Engineer: The target is a cupin type-2 domain-containing protein from the Nitrospinae/Tectomicrobia group.

Target sequence: MPIHKIFEMDKHKEDVSPEAEIQRVKGDLMKAGIVVYKKDKGAPPHCHPNDEQFNLILEGRRVMILDDVVVVAGPGDLIHIPRGSVHGGGASLDEQSVFFAVKSPAGSGVMGEDYQAVDNAEELVRKVEEKVAEIRAADANGG

Starting binder sequence: DDDDELEELEELLDQVEEFIEKENTILLRFVAAELKIVRNIRRTNGNSERVRRWIRRAIRPARRIVRRVLRRHRRRRQ

Co-folded model of the target and the binder:
Amino acid sequence: MPIHKIFEMDKHKEDVSPEAEIQRVKGDLMKAGIVVYKKDKGAPPHCHPNDEQFNLILEGRRVMILDDVVVVAGPGDLIHIPRGSVHGGGASLDEQSVFFAVKSPAGSGVMGEDYQAVDNAEELVRKVEEKVAEIRAADANGG
Amino acid sequence: DDDDELEELEELLDQVEEFIEKENTILLRFVAAELKIVRNIRRTNGNSERVRRWIRRAIRPARRIVRRVLRRHRRRRQ
Repeated sequence: MPIHKIFEMDKHKEDVSPEAEIQRVKGDLMKAGIVVYKKDKGAPPHCHPNDEQFNLILEGRRVMILDDVVVVAGPGDLIHIPRGSVHGGGASLDEQSVFFAVKSPAGSGVMGEDYQAVDNAEELVRKVEEKVAEIRAADANGG
Repeated sequence: DDDDELEELEELLDQVEEFIEKENTILLRFVAAELKIVRNIRRTNGNSERVRRWIRRAIRPARRIVRRVLRRHRRRRQ
């Protein structure tokens, strides 16, 4: 079926994204879908040796790690995650964040070999915590 | 020993979820997410030596964080 009413599809959780609600279609070369993370939720810092991703933020703001850098992305921002790049550690700043994710190859994300935790995960997460606190304090002051 | 690892993961996850109810931090939520990922991979990929080796490597940072939080939490309760 070439047309998918993706927001009407059943939501599911995936093995490597247990904190997300996902509606995804898998093609031959790539897979694409909607990912929802509620407030403060996100994936742990990790990398995919064989996976390249683009995430287009549709709703809400996310604070996340990309290669040891803390980035903030909001609606309209397109996040490019090259193969092997450390990412995640992220958190939804708002009640939820919603993004359209495209991944290639379509078979990625199976088994631990395509999902790898990183040894410095705690350091990266603390950077995210600091940025979230900074943003929330600024929001409270600036209104 | 194989089932013991899964039971340890479930126990650690339960402890983390309990801590989150008391002190909801982004760090603790990431620990919970990582433990859930490890559990899911263990359940769906079996218990080969390759999977066990992967699990041990993957949970090392999370286990370290949990033990530190446990020590801090116990001191607060006195």

Analyst: All structures and binding changes here are computed, with each variant judged by its predicted interface, and none is measured.

Engineer: What happens with F30L and A33M in the binder's second helix?

Analyst: The pair is computed to be unfavorable, so the starting design remains the reference. F30 lies against target G42, G89, G90 and V125, and A33 against E19 and P44. Leucine may cover the glycine-rich patch less well, or methionine may crowd its neighbors, but the variant has no reliable pose to check.

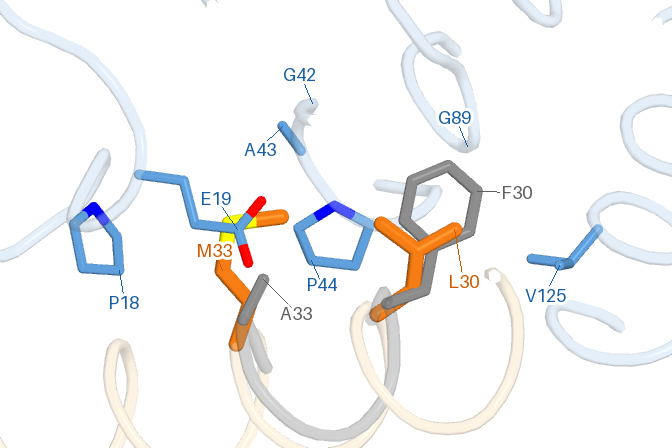
F30L and A33M near target P44 and V125, with old side chains gray, new ones orange and target residues blue. Dashes in these pictures mark polar contacts in a single prediction; the text follows the consensus of the predictions, so the two can differ.

Engineer: How about A33T with I41Q?

Analyst: This variant is computed to be favorable and becomes the reference. T33 keeps alanine's contacts and also reaches target P18. Where I41 only grazed V16 and G112, Q41 rests against M111 and hydrogen-bonds to its backbone. An amide plausibly suits this exposed loop backbone, though either change could supply the gain.

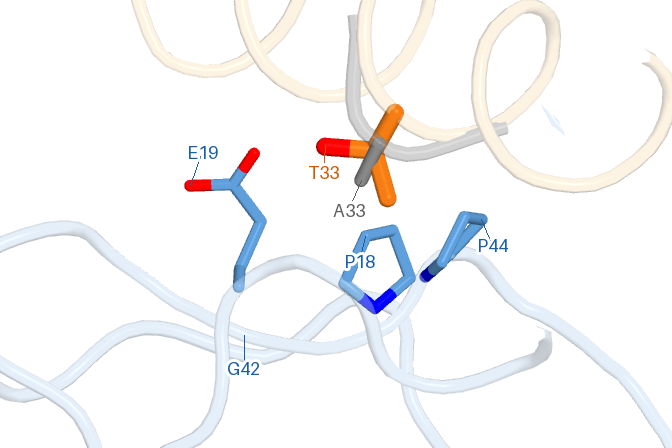
A33T beside target P18, E19 and P44.

Engineer: And Q41A, R57N and I65Y?

Analyst: Together they are computed to be unfavorable, with no dependable placement of the binder. Alanine cannot make Q41's hydrogen bond to target M111. In the third helix, asparagine gives up R57's salt bridge to target D119, and tyrosine adds bulk where I65 meets E122. Their effects cannot be separated.

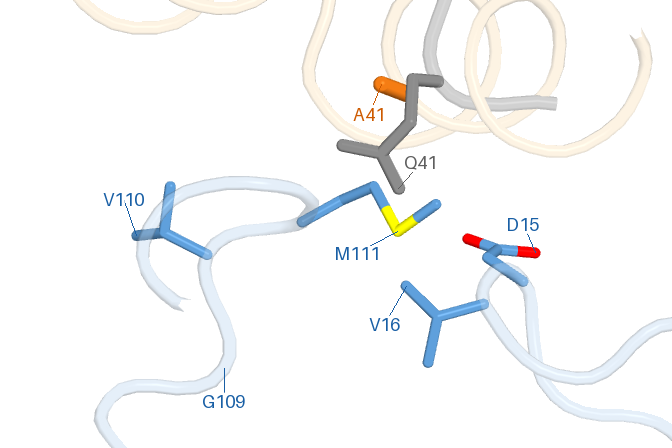
Q41A near target V16, V110 and M111.

Engineer: What do F30Y, E34K and R68T do?

Analyst: They are computed to be strongly unfavorable, and the pose becomes uncertain. Tyrosine adds a hydroxyl where F30 fits among target G42, A43, P44, G89, G90 and V125. Lysine reverses the charge of E34, which lightly touches Y115, and threonine forfeits R68's salt bridge to E122. Any of these could contribute.

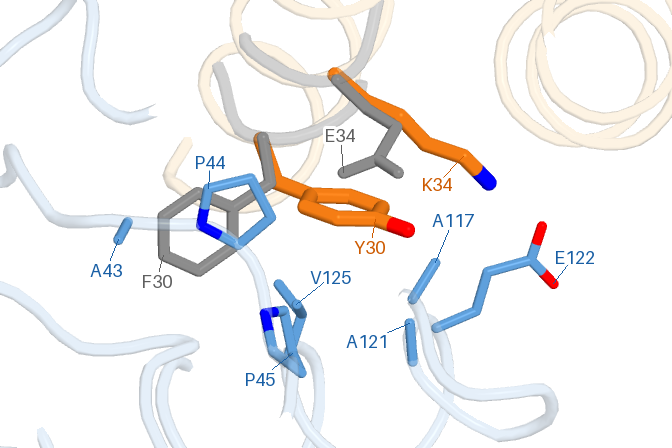
F30Y and E34K near target P44, A117 and V125.

Engineer: Suppose we take L27G, R29F and F30Q.

Analyst: The outcome is computed to be very unfavorable. No trustworthy pose emerges, but glycine removes the side chain that meets target E122 and V125, and it generally weakens helices. Glutamine replaces F30's broad ring, while phenylalanine puts a nonpolar group beside target D40 and K41.

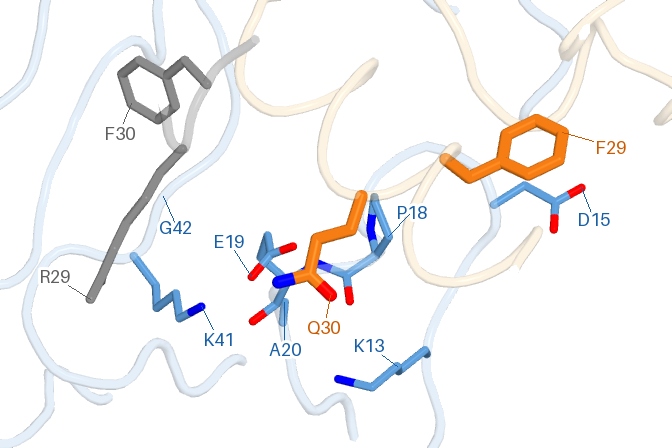
F30Q and R29F overlaid on the reference pose, near target E19, K41 and G42.

Engineer: What about L27N with F30E?

Analyst: That is also computed to be strongly unfavorable, leaving the binder's placement unresolved. Both original residues cover target V125. Polar replacements probably shield it poorly, and glutamate brings negative charge toward a helix already bearing E122 and E129.

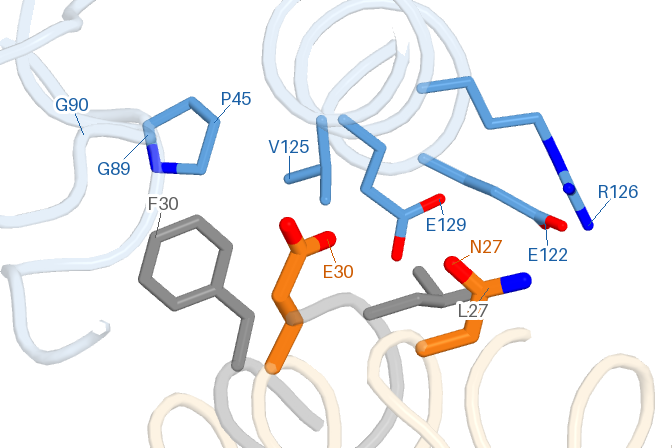
F30E and L27N overlaid on the reference pose, near target E122, V125 and E129.

Engineer: How do I26Y, W54N and R64K fare?

Analyst: They are computed to be favorable, and all enter the reference. I26 touched target E129 and V132; tyrosine extends to A91 and V128 and hydrogen-bonds to D40. W54 lay against M111 and G112, whereas asparagine hydrogen-bonds to the backbone of Y115 and A117. K64 forms a salt bridge with E122, where arginine had no lasting contact. Binder K36 loses its contacts with P18 and E19, but R29 now pairs with E19. The added polar links may explain the net gain.

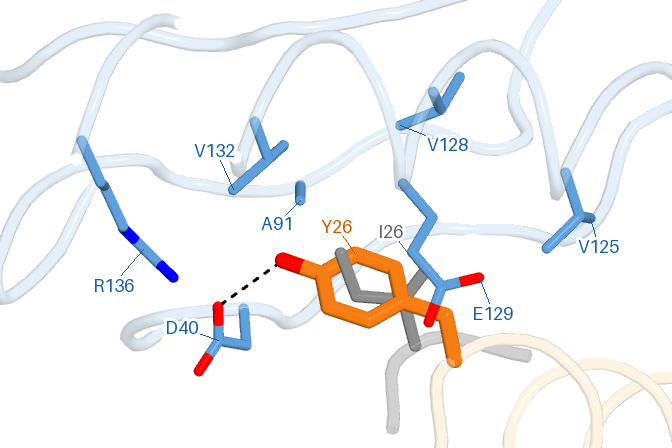
I26Y among target D40, A91, V128, E129 and V132.

Engineer: What comes of N40L and R57I?

Analyst: The pair is computed to be about neutral, so the reference stays. L40 keeps asparagine's contact with target D15 and adds M111. I57 still touches A117 and D119 but loses arginine's backbone hydrogen bond and salt bridge, and binder R60 also lets go of D119. Added nonpolar contact may offset those losses.

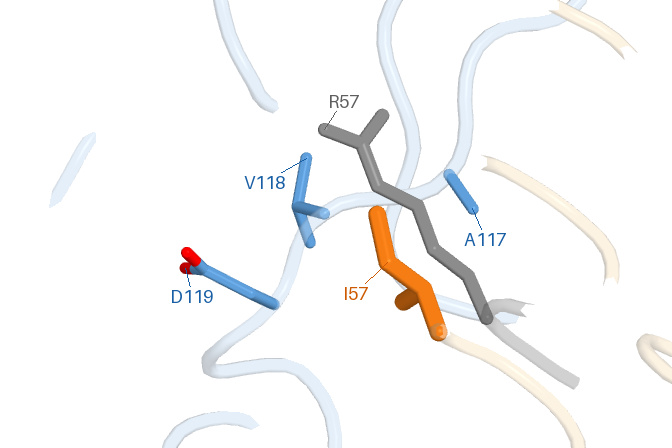
R57I beside target A117, V118 and D119.

Engineer: And F30Q, I37A and R57N together?

Analyst: These are computed to be heavily unfavorable, without a credible pose. Besides losing F30's ring, the variant shrinks I37, which contacts target V16, P18, P44 and Y115, and removes R57's pairing with D119. That pairing was lost without net cost in the previous variant, so I suspect the missing nonpolar surface more.

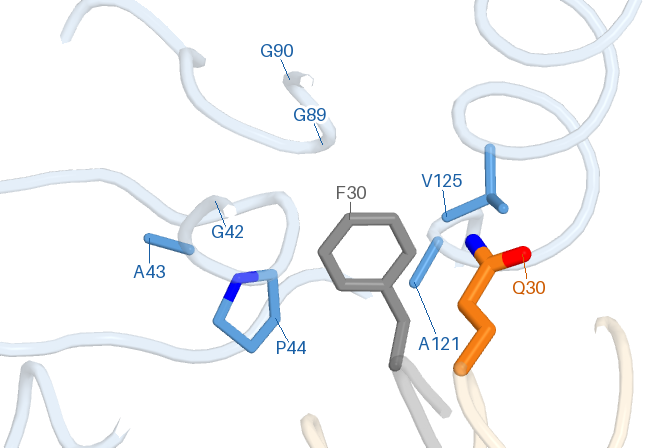
F30Q overlaid on the reference pose, near target P44, G89 and V125.

Engineer: What is the effect of Q41E, R50P and N54S?

Analyst: It is computed to be strongly unfavorable, and the binding geometry is unclear. In the reference, Q41 hydrogen-bonds to target G112's backbone, R50 to E113's, and N54 to those of Y115 and A117. R50 also pairs with D114. Glutamate cannot donate such a bond, proline may disturb the helix, and serine may be too short.

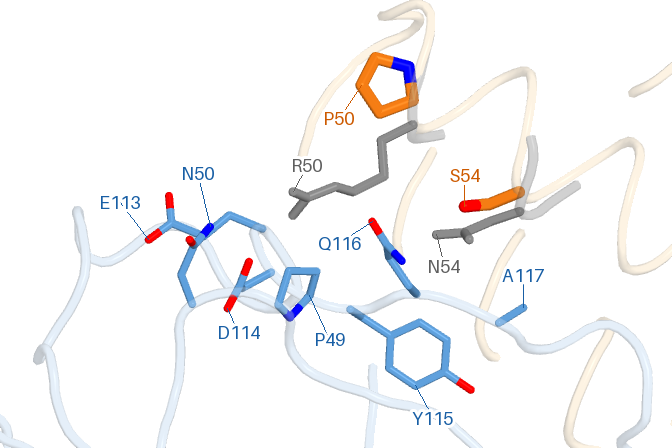
R50P and N54S overlaid on the reference pose, along target E113 to A117.

Engineer: How about N45Q, R53K and A58V?

Analyst: This set is computed to be favorable and is carried forward. N45 only skimmed target V110 to E113, while the longer glutamine settles against E113. V58 brushes A117, which alanine did not, and neither residue at 53 holds a steady contact. Binder Y26, I37 and Q41 lose some packing, so the contacts do not clearly explain the gain.

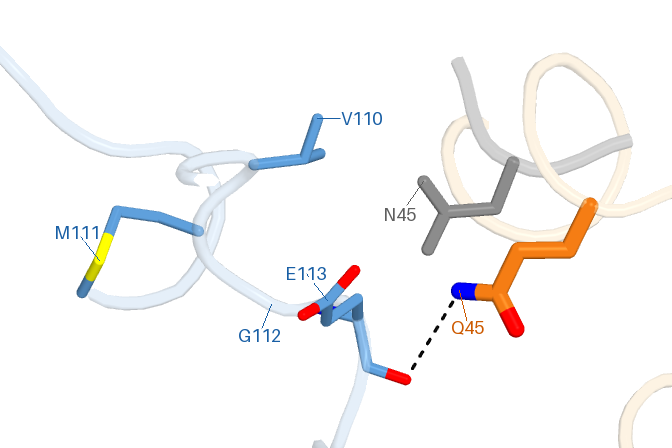
N45Q beside target V110 to E113.

Engineer: What follows from R29K, Q41E and R50H?

Analyst: A large unfavorable shift is computed, with no reliable pose. R29 pairs with target E19 and hydrogen-bonds to D40's backbone, which lysine may not manage together. Q41 bonds to the backbone of G112 and Y115, and R50 to that of E113. Glutamate and the shorter histidine may fit this acidic loop poorly, though neither is tested alone.

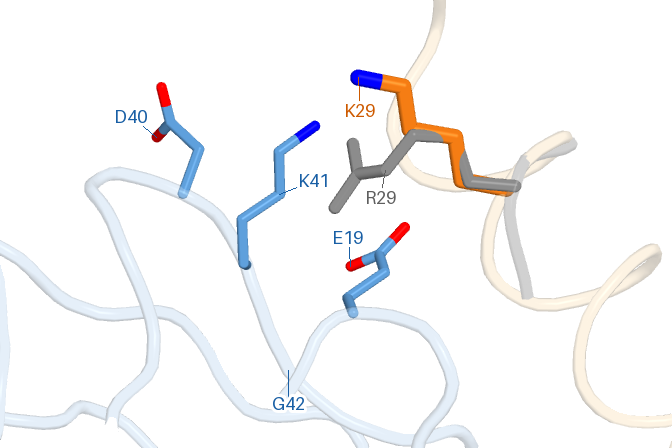
R29K overlaid on the reference pose, near target E19, D40 and K41.

Engineer: And E34D, R57I and P61N?

Analyst: The combination is computed to be favorable, making it the reference. D34 preserves glutamate's contacts with target P44 and Y115, including the hydrogen bond to Y115. I57 trades the D119 salt bridge for packing along A117, V118 and D119. N61 hydrogen-bonds to V118's backbone, where proline had no steady contact, and removing proline may relax the helix. Binder Q45 and R50 gain backbone bonds too. R57I was earlier part of a neutral pair, so its companions may matter more.

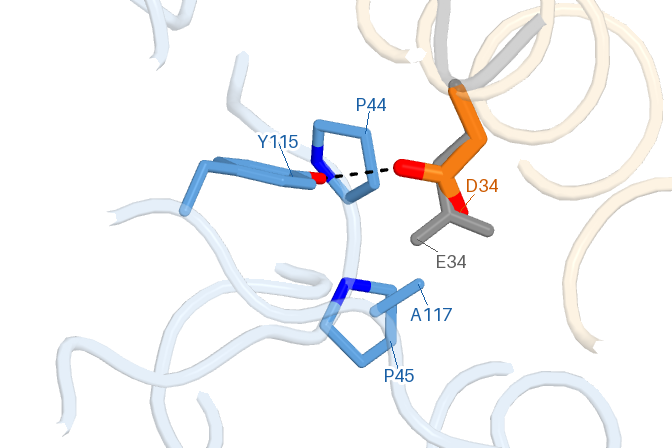
E34D near target P44 and Y115.

Engineer: What about Y26R, R29M and R68E?

Analyst: These are computed to make little difference and are not kept. R26 exchanges tyrosine's packing for hydrogen bonds to the backbone of target D40, G89 and G90, plus a salt bridge to E129. M29 touches E19 without arginine's salt bridge, and E68 loses the one to E122. Both also remove like-charge encounters, with target K41 and R126 respectively, so gains and losses may cancel.

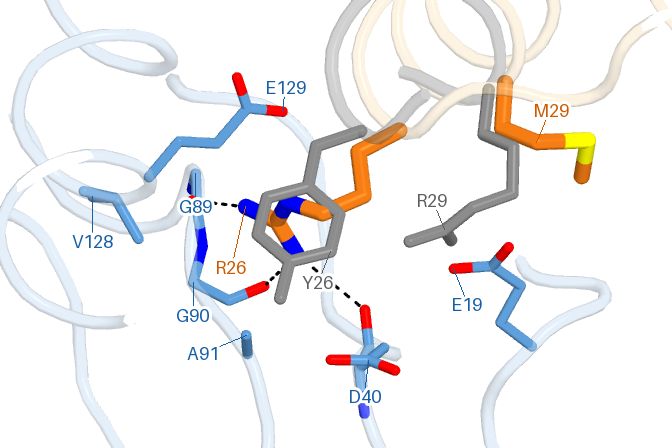
Y26R and R29M near target E19, D40, G90 and E129.

Engineer: How does F30R with R68W compare?

Analyst: It is computed to be roughly neutral, leaving the reference unchanged. R30 retains contact with target P44 and V125, hydrogen-bonds to G42's backbone and pairs with E19. W68 rests against R126 instead of pairing with E122, and binder Y26 shifts from D40 and A91 toward G90 and V125. Arginine's long chain and polar tip may compensate for the ring here.

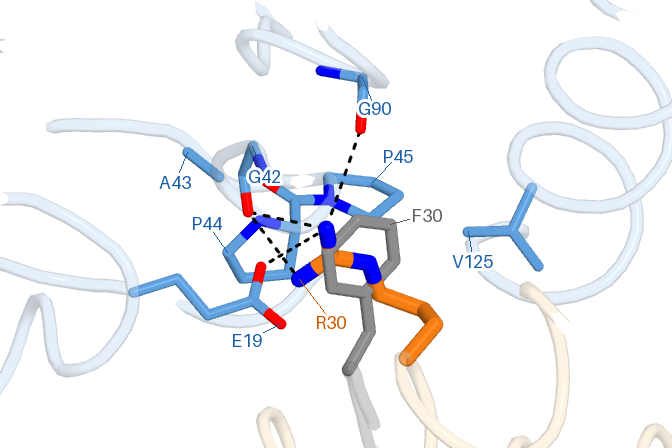
F30R near target E19, G42, P44 and V125.

Engineer: What do L27F, R50Y and N54R give?

Analyst: They are computed to be markedly unfavorable. F27 keeps leucine's contacts with target E122 and V125 and adds A121, though binder Y26 loses V128. Y50 only grazes P49 and Q116, giving up arginine's backbone bonds to E113 and Y115. R54 keeps the bond to Y115 but loses asparagine's links to Q116 and A117. A weaker hold on this loop is a likely cause.

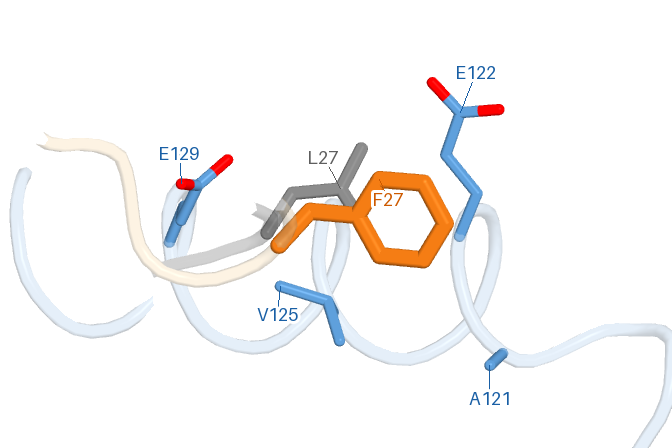
L27F beside target A121, E122 and V125.

Engineer: Which design is best overall?

Analyst: It is the reference that took in E34D, R57I and P61N. Its predicted binding is far better than the start's, with a confidently modelled interface.

Final binder sequence: DDDDELEELEELLDQVEEFIEKENTYLLRFVATDLKIVRNQRRTQGNSERVRKNIRIVIRNARKIVRRVLRRHRRRRQ

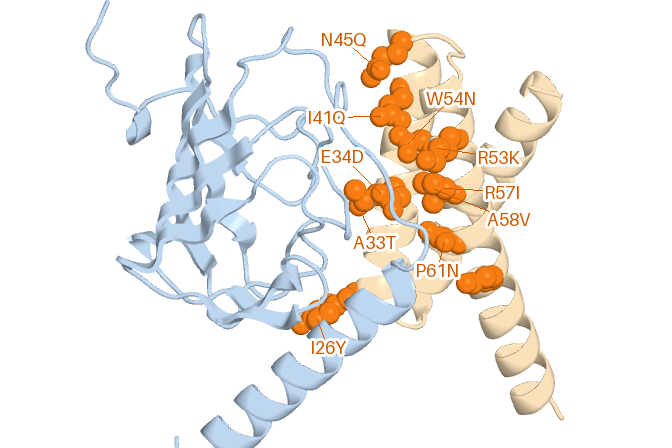
The final complex, with the target pale blue, the binder pale orange and side chains that differ from the start as orange spheres.

Engineer: What does this target want from a binder?

Analyst: The predictions favor nonpolar packing alongside hydrogen bonds to loop backbone, although grouped changes leave individual roles inferred. Binder L27 and F30 cover target V125 and its surroundings, T33 meets P18 and P44, and I37 meets V16 and Y115. Position 26 suits a large side chain with a polar tip that reaches D40, and D34 supplies a hydrogen bond to Y115.

Along the target loop from M111 to V118, the predictions favor hydrogen-bonding side chains: glutamine at binder positions 41 and 45, arginine at 50, and asparagine at 40, 54 and 61, with isoleucine packing at 57. The salt bridges from binder 29, 57 and 68 appear replaceable.

They argue against combinations that shrink 27 or 37, put glutamate at 41, or replace R50 or N54. At 30, leucine, tyrosine, glutamine and glutamate all appear in unfavorable variants, and arginine is the only tested substitute that appears tolerated.